Target, a cupin domain-containing protein from Caldicellulosiruptor acetigenus: MAYYKKGQKNIVERHMHDCDEYYFVLEGKLKVISEEKEYILEKGDMLWTKMGDFHEIVEALEDPTMFWLEGPLMGKRRKGHQYEL

Starting minibinder, 63 residues: MTEREEIEQAIKVLEESLKRLEGLKSSPDIELMKEALRIAIKALKEALKNGYPSPYPIVFKFN

Predicted structure:
Amino acid sequence: MAYYKKGQKNIVERHMHDCDEYYFVLEGKLKVISEEKEYILEKGDMLWTKMGDFHEIVEALEDPTMFWLEGPLMGKRRKGHQYEL
Amino acid sequence: MTEREEIEQAIKVLEESLKRLEGLKSSPDIELMKEALRIAIKALKEALKNGYPSPYPIVFKFN
Repeated sequence: MAYYKKGQKNIVERHMHDCDEYYFVLEGKLKVISEEKEYILEKGDMLWTKMGDFHEIVEALEDPTMFWLEGPLMGKRRKGHQYEL
Repeated sequence: MTEREEIEQAIKVLEESLKRLEGLKSSPDIELMKEALRIAIKALKEALKNGYPSPYPIVFKFN
């Protein structure tokens, strides 16, 4: 799980994964950009980002509490966060 | 993979995570995560039944 404070910016820079990710906001508000679209996630929201989609966590708006899931890994070899060149 | 297969895979990922959390010692954070997963799984299963055309990127609003 992750906990951020209101006003934190550029929390996770733009990147992609070799798997899908599922972001869940449990409390507060978080601004995320996925494939150049902005999403304000708040309590009870899930954002599903597909393998290869670029996304970033831009700003903590209201002391967000969140967690995320990953999977499945395609090809069994994982690289973790893969940033834009 | 078809859109149906992608939604089914997502449900499997979330159900596996829920199962793991159910095996952990309870805490307020774990219970919040389990409830969020239950709601998301239900929403995905309903989308699968209703022929949801594009599951991604998806923002599900739960109350």

The site is a largely hydrophobic strand surface that includes target Y22, F24, M46, W48, F67 and L69. Two binder helices lie across it, and the binder's C-terminal loop forms backbone hydrogen bonds with target G44, M46 and W48. All structures and binding effects here are computed, and however plausible, none has been measured. Each design is compared with the parent sequence, the best one so far.

Design 1 makes the binder substitutions Q9->R and P55->D and is expected to bind about as well as the parent. In helix 1, R9 keeps the glutamine's contact with target P72, reaches M74 and forms a salt bridge with D20. D55, like the proline, has no steady contact, while binder V59 loses target L41. The salt bridge brings no net gain, and the parent stays.

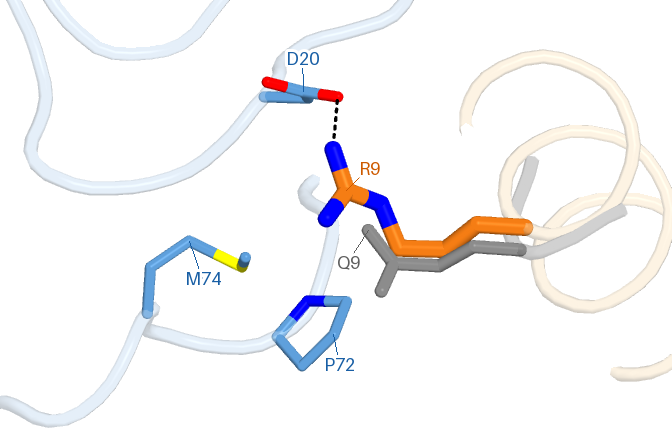
Q9->R near target D20, P72 and M74, with the old side chain in gray, the new one in orange and target residues in blue. Each close-up shows one of several predicted models, with close polar atoms joined by dashes; only those that persist from model to model count as bonds in the text.

Design 2, with M33->K and F62->A, is expected to be a stronger binder. K33 in helix 2 packs on target M1 and F67 as methionine did, presumably through its aliphatic stem. A62 gives up the ring's contact with target M46, and its backbone hydrogen bond moves from G44 to D45. Binder A40 gains M46, and K61 trades a salt bridge with target E42 for a hydrogen bond to the I40 backbone. Either substitution could be responsible, and both enter the parent sequence.

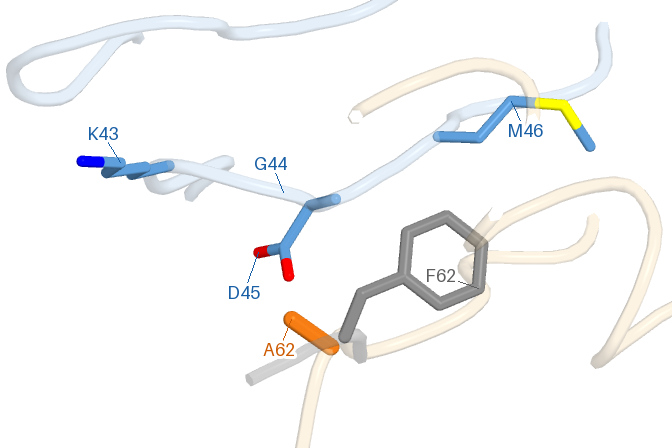
F62->A beside target K43, G44, D45 and M46.

Design 3 combines E6->L with A62->E and is expected to be a much weaker binder, with no reliable placement on the target. Leucine cannot keep the salt bridge from E6 to target K50, and glutamate adds negative charge where A62 sat by target D45. Either could hurt, but without a dependable structure this is conjecture.

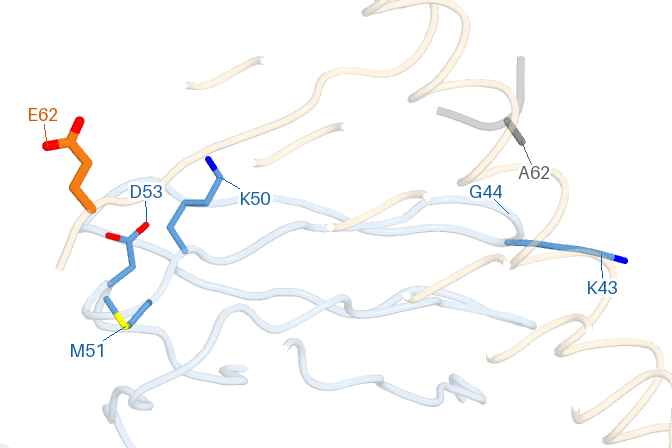
A62->E overlaid on the parent's pose, with target K43, G44, K50, M51 and D53.

Design 4 carries D29->Y and L37->M in helix 2. It is expected to be a far weaker binder, and its position is uncertain. In the parent, D29 hydrogen-bonds to target Y3 and L37 rests on F24 and F67. Tyrosine may be too bulky for the first role, or flexible methionine may fit the rings less well.

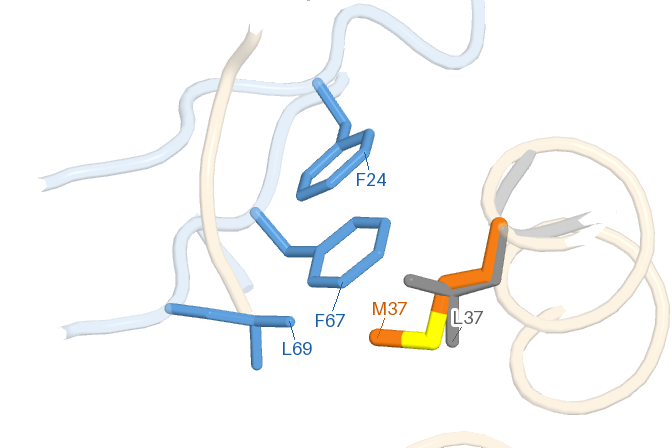
L37->M overlaid on the parent's pose, with target F24, F67 and L69.

With S17->E and V59->L, design 5 is expected to be a comparable binder. E17 touches target L69 just as serine did. In the loop, L59 keeps target Y39 but exchanges L41 for L47, and binder K61 recovers its salt bridge with E42. Neither substitution is kept here.

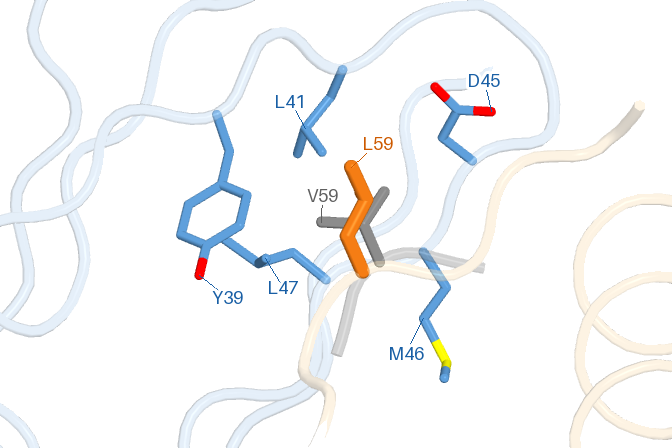
V59->L among target Y39, L41, D45, M46 and L47.

E6->D and A10->D make design 6, which is expected to be a weaker binder. The pose shifts: D6 leaves target W48 and K50 for P72, and D10 leaves Y22 and W48 for P72 and L73. Binder V13 and L14 also lose Y22, while binder E3 comes close to the like charge of target D20. A carboxylate is costly to bury against aromatic rings, which may explain the move, though the shorter reach at position 6 could contribute.

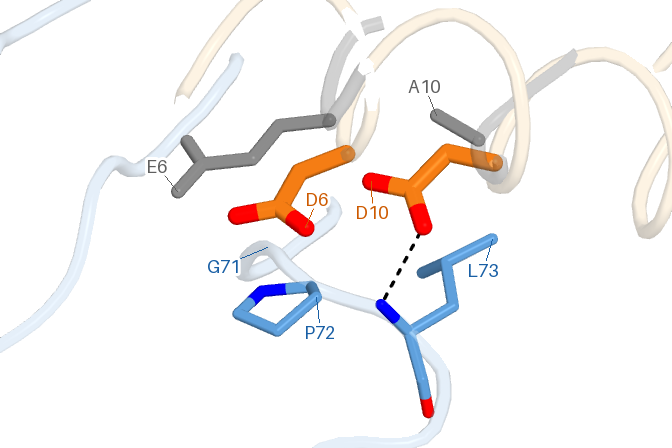
A10->D and E6->D near target G71, P72 and L73, with the old binder overlaid on the new pose.

Design 7 pairs A10->S with S17->E and is expected to be a stronger binder. S10 preserves alanine's packing on target Y22 and W48 and adds a hydrogen bond to Y22, while E17 stays on L69. A small, neutral hydroxyl plausibly suits this spot by pairing with the tyrosine without crowding it, although serine is not tested alone. Both substitutions join the parent.

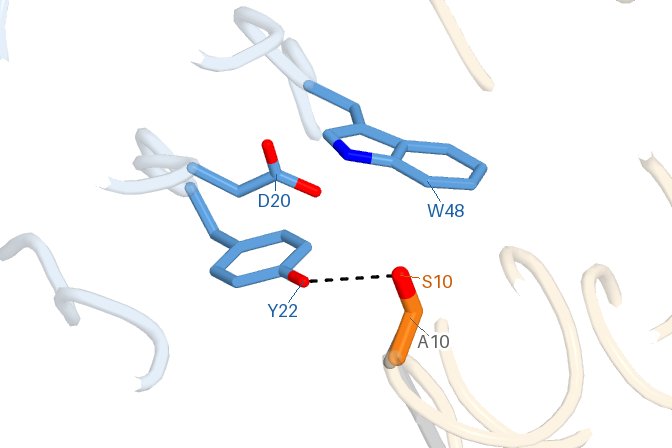
A10->S beside target D20, Y22 and W48.

Design 8 introduces S10->R and V59->Y. A much weaker binder is expected, and no trustworthy pose emerges. Both side chains grow considerably, one where serine fitted against target Y22 and W48, the other where valine met Y39 and L41. Crowding at either place is a reasonable guess.

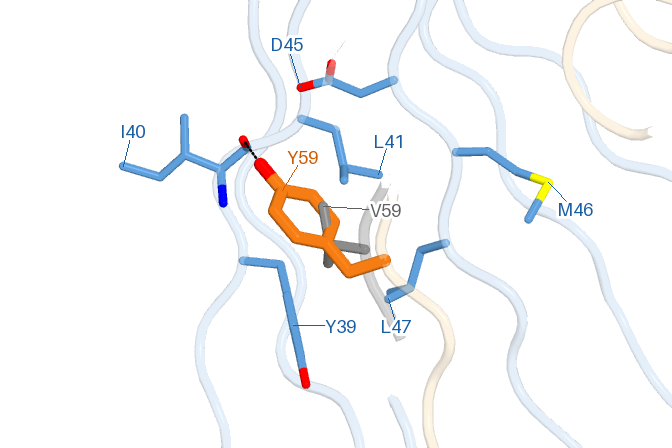
V59->Y among target Y39, I40, L41, D45, M46 and L47.

Design 9, Q9->G with L32->V, is expected to be a weaker binder. G9 loses target P72, and the shorter V32 still touches L26. Binder A36 gains target F67 and P55 gains a backbone hydrogen bond to K50, but A62 loses its bond to D45. Both replacements also favor helix formation less, which may add to the cost.

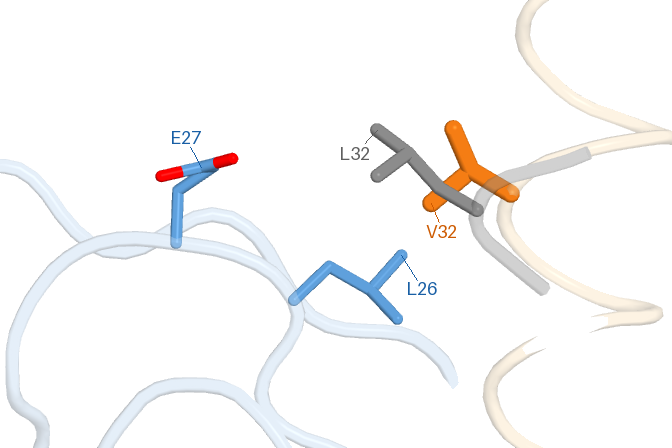
L32->V next to target L26 and E27.

Design 10 changes only V59->L and is expected to be a stronger binder. This time leucine keeps both target Y39 and L41 while adding L47. Binder I58 gains Y39, and K61 regains the salt bridge with E42. The extra carbon seems to fill this hydrophobic patch better. The same substitution gave no net gain in design 5, where position 10 was alanine and L41 was out of contact, so its benefit appears to depend on context. L59 is carried forward.

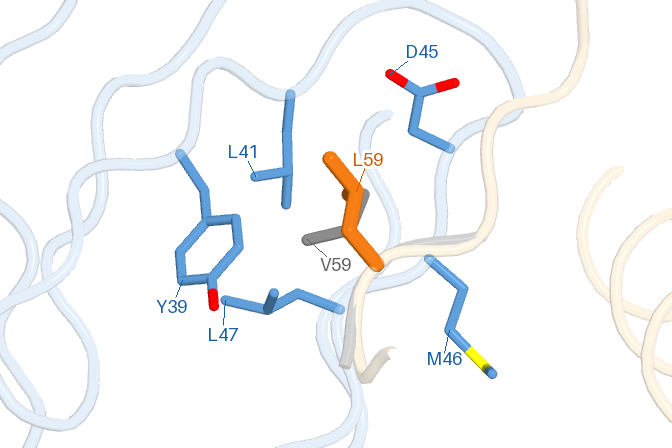
V59->L with target Y39, L41, D45, M46 and L47.

Design 11 has V13->R and F60->I and is expected to be a weaker binder. R13 hydrogen-bonds to the target E70 backbone but gives up valine's packing on Y22. I60 keeps the backbone pairing with target M46 yet no longer reaches W48. Binder L37 and I58 also lose packing, and the new polar contact apparently does not repay these losses.

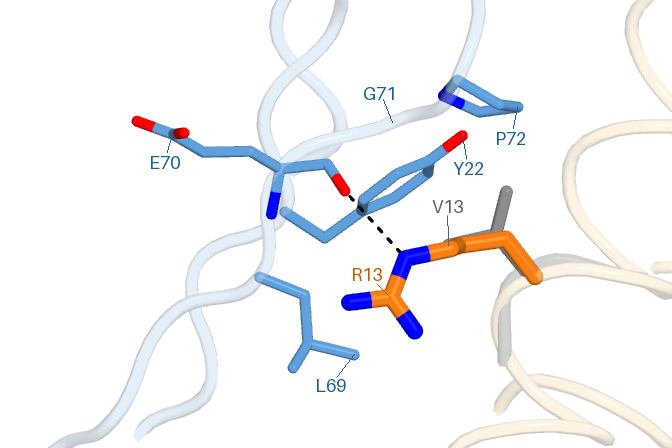
V13->R near target Y22, L69, E70, G71 and P72.

For design 12, V13->I with K33->M, a weaker binder is expected. I13 keeps target Y22 but loses G71, and M33 touches M1 and F67 as lysine did. These small differences explain little, though the result agrees with design 2 in favoring the sequence with K33.

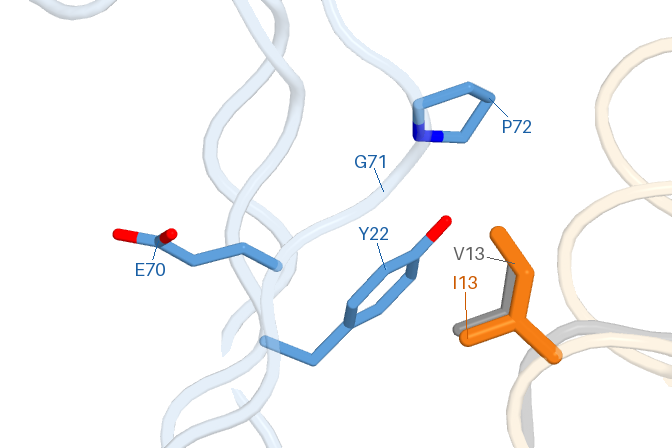
V13->I near target Y22, E70, G71 and P72.

Design 13 alters the loop with Y56->H and A62->R and is expected to be a weaker binder. H56 touches target K50 instead of W48. R62 keeps alanine's contacts with G44 and D45 but adds no salt bridge. Binder I58 loses target Y39 and L47, and F60 loses W48, suggesting a more loosely seated loop.

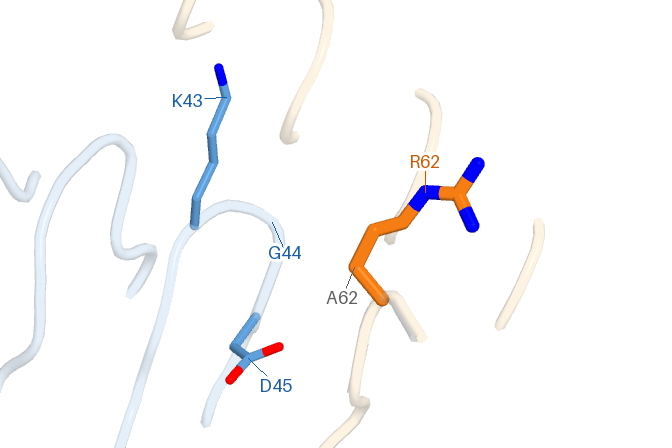
A62->R beside target K43, G44 and D45.

Design 14, with E17->Q and L37->T, is expected to be a far weaker binder and cannot be placed with confidence. Glutamine is close in size to the glutamate that lay on target L69, whereas threonine puts a short, polar side chain where leucine covered F24 and F67. Position 37 is the likelier cause, but it is not isolated.

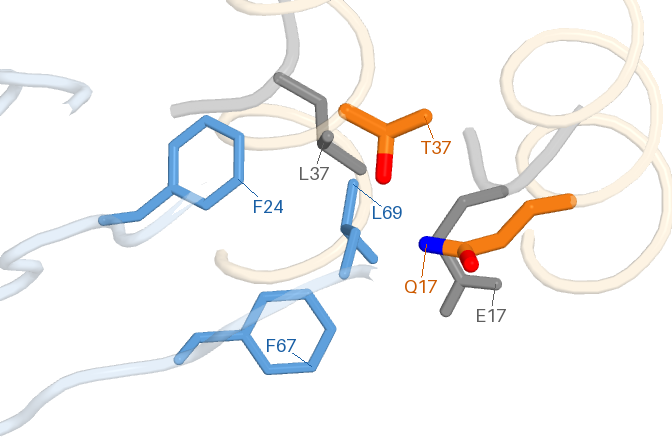
E17->Q and L37->T with target F24, F67 and L69.

L59->M and K61->Y give design 15, expected to be a weaker binder. M59 leaves target Y39, L41 and L47 and only grazes M46. Y61 makes no lasting contact, forfeiting lysine's salt bridges with E42 and D45 and its hydrogen bond to I40. Binder Y56 and I58 lose packing too, so both hydrophobic and charged anchors of the loop are affected.

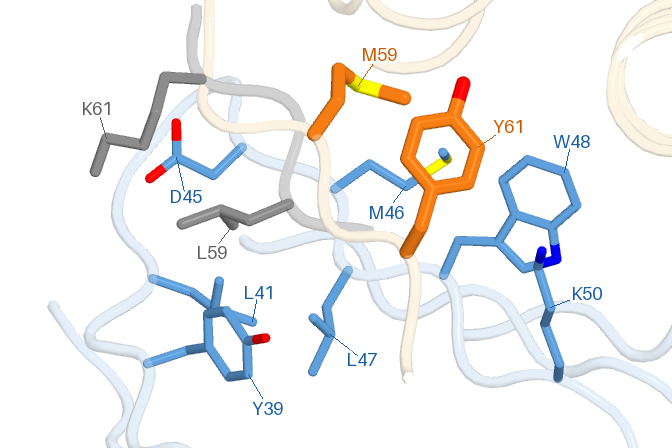
L59->M and K61->Y with target Y39, L41, D45, M46, L47, W48 and K50.

Design 16 makes S10->T and A36->G and is expected to be a much weaker binder. T10 retains serine's contacts, including the hydrogen bond to target Y22, but binder V13 and L14 lose that ring. G36 drops a faint contact with target F67, while binder I39 and A40 gain G44 and F24, respectively. The added methyl may displace helix 1, or glycine may destabilize helix 2; the contacts alone do not explain so large a drop.

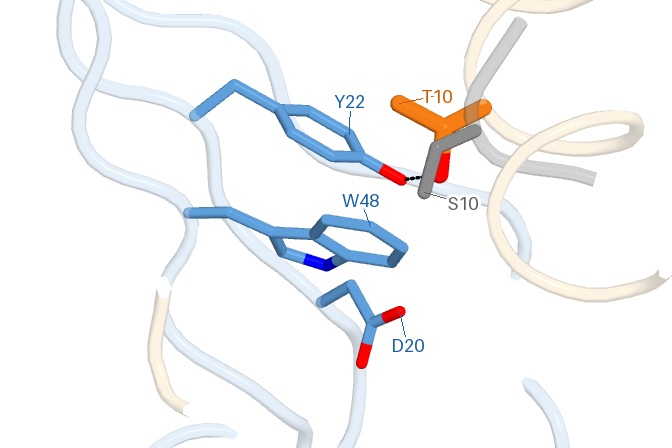
S10->T beside target D20, Y22 and W48.

The best sequence is design 10, which carries A10->S, S17->E, M33->K, V59->L and F62->A. It has a confidently modelled interface and is expected to be a much stronger binder than the start.

Final sequence: MTEREEIEQSIKVLEEELKRLEGLKSSPDIELKKEALRIAIKALKEALKNGYPSPYPILFKAN

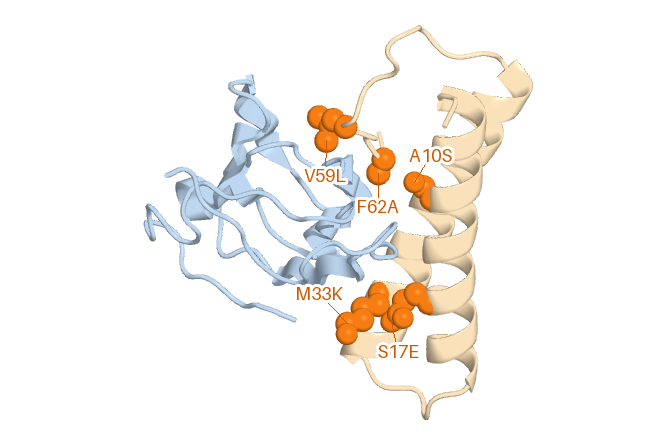
The final complex, with the target in pale blue, the binder in pale orange and the side chains that differ from the start as orange spheres.

Against this target, the predictions favor close hydrophobic packing with a few well-placed polar groups, though most evidence comes from paired substitutions. On helix 1, they favor a small serine at 10 against target Y22 and W48, V13 and L14 on Y22, and E6 reaching K50. On helix 2, they favor L37 on target F24 and F67, L32 on L26, D29 bonded to Y3, and K33 along M1 and F67. The loop does best with backbone pairing to target M46 and W48, aromatic Y56 and F60 on W48, leucine at 59 among Y39, L41 and L47, K61 facing E42 and D45, and a small residue at 62. The predictions argue against charge or bulk at 10, replacing L37, putting glycine into the helices, and trading packing on the target's aromatic rings for a new polar contact.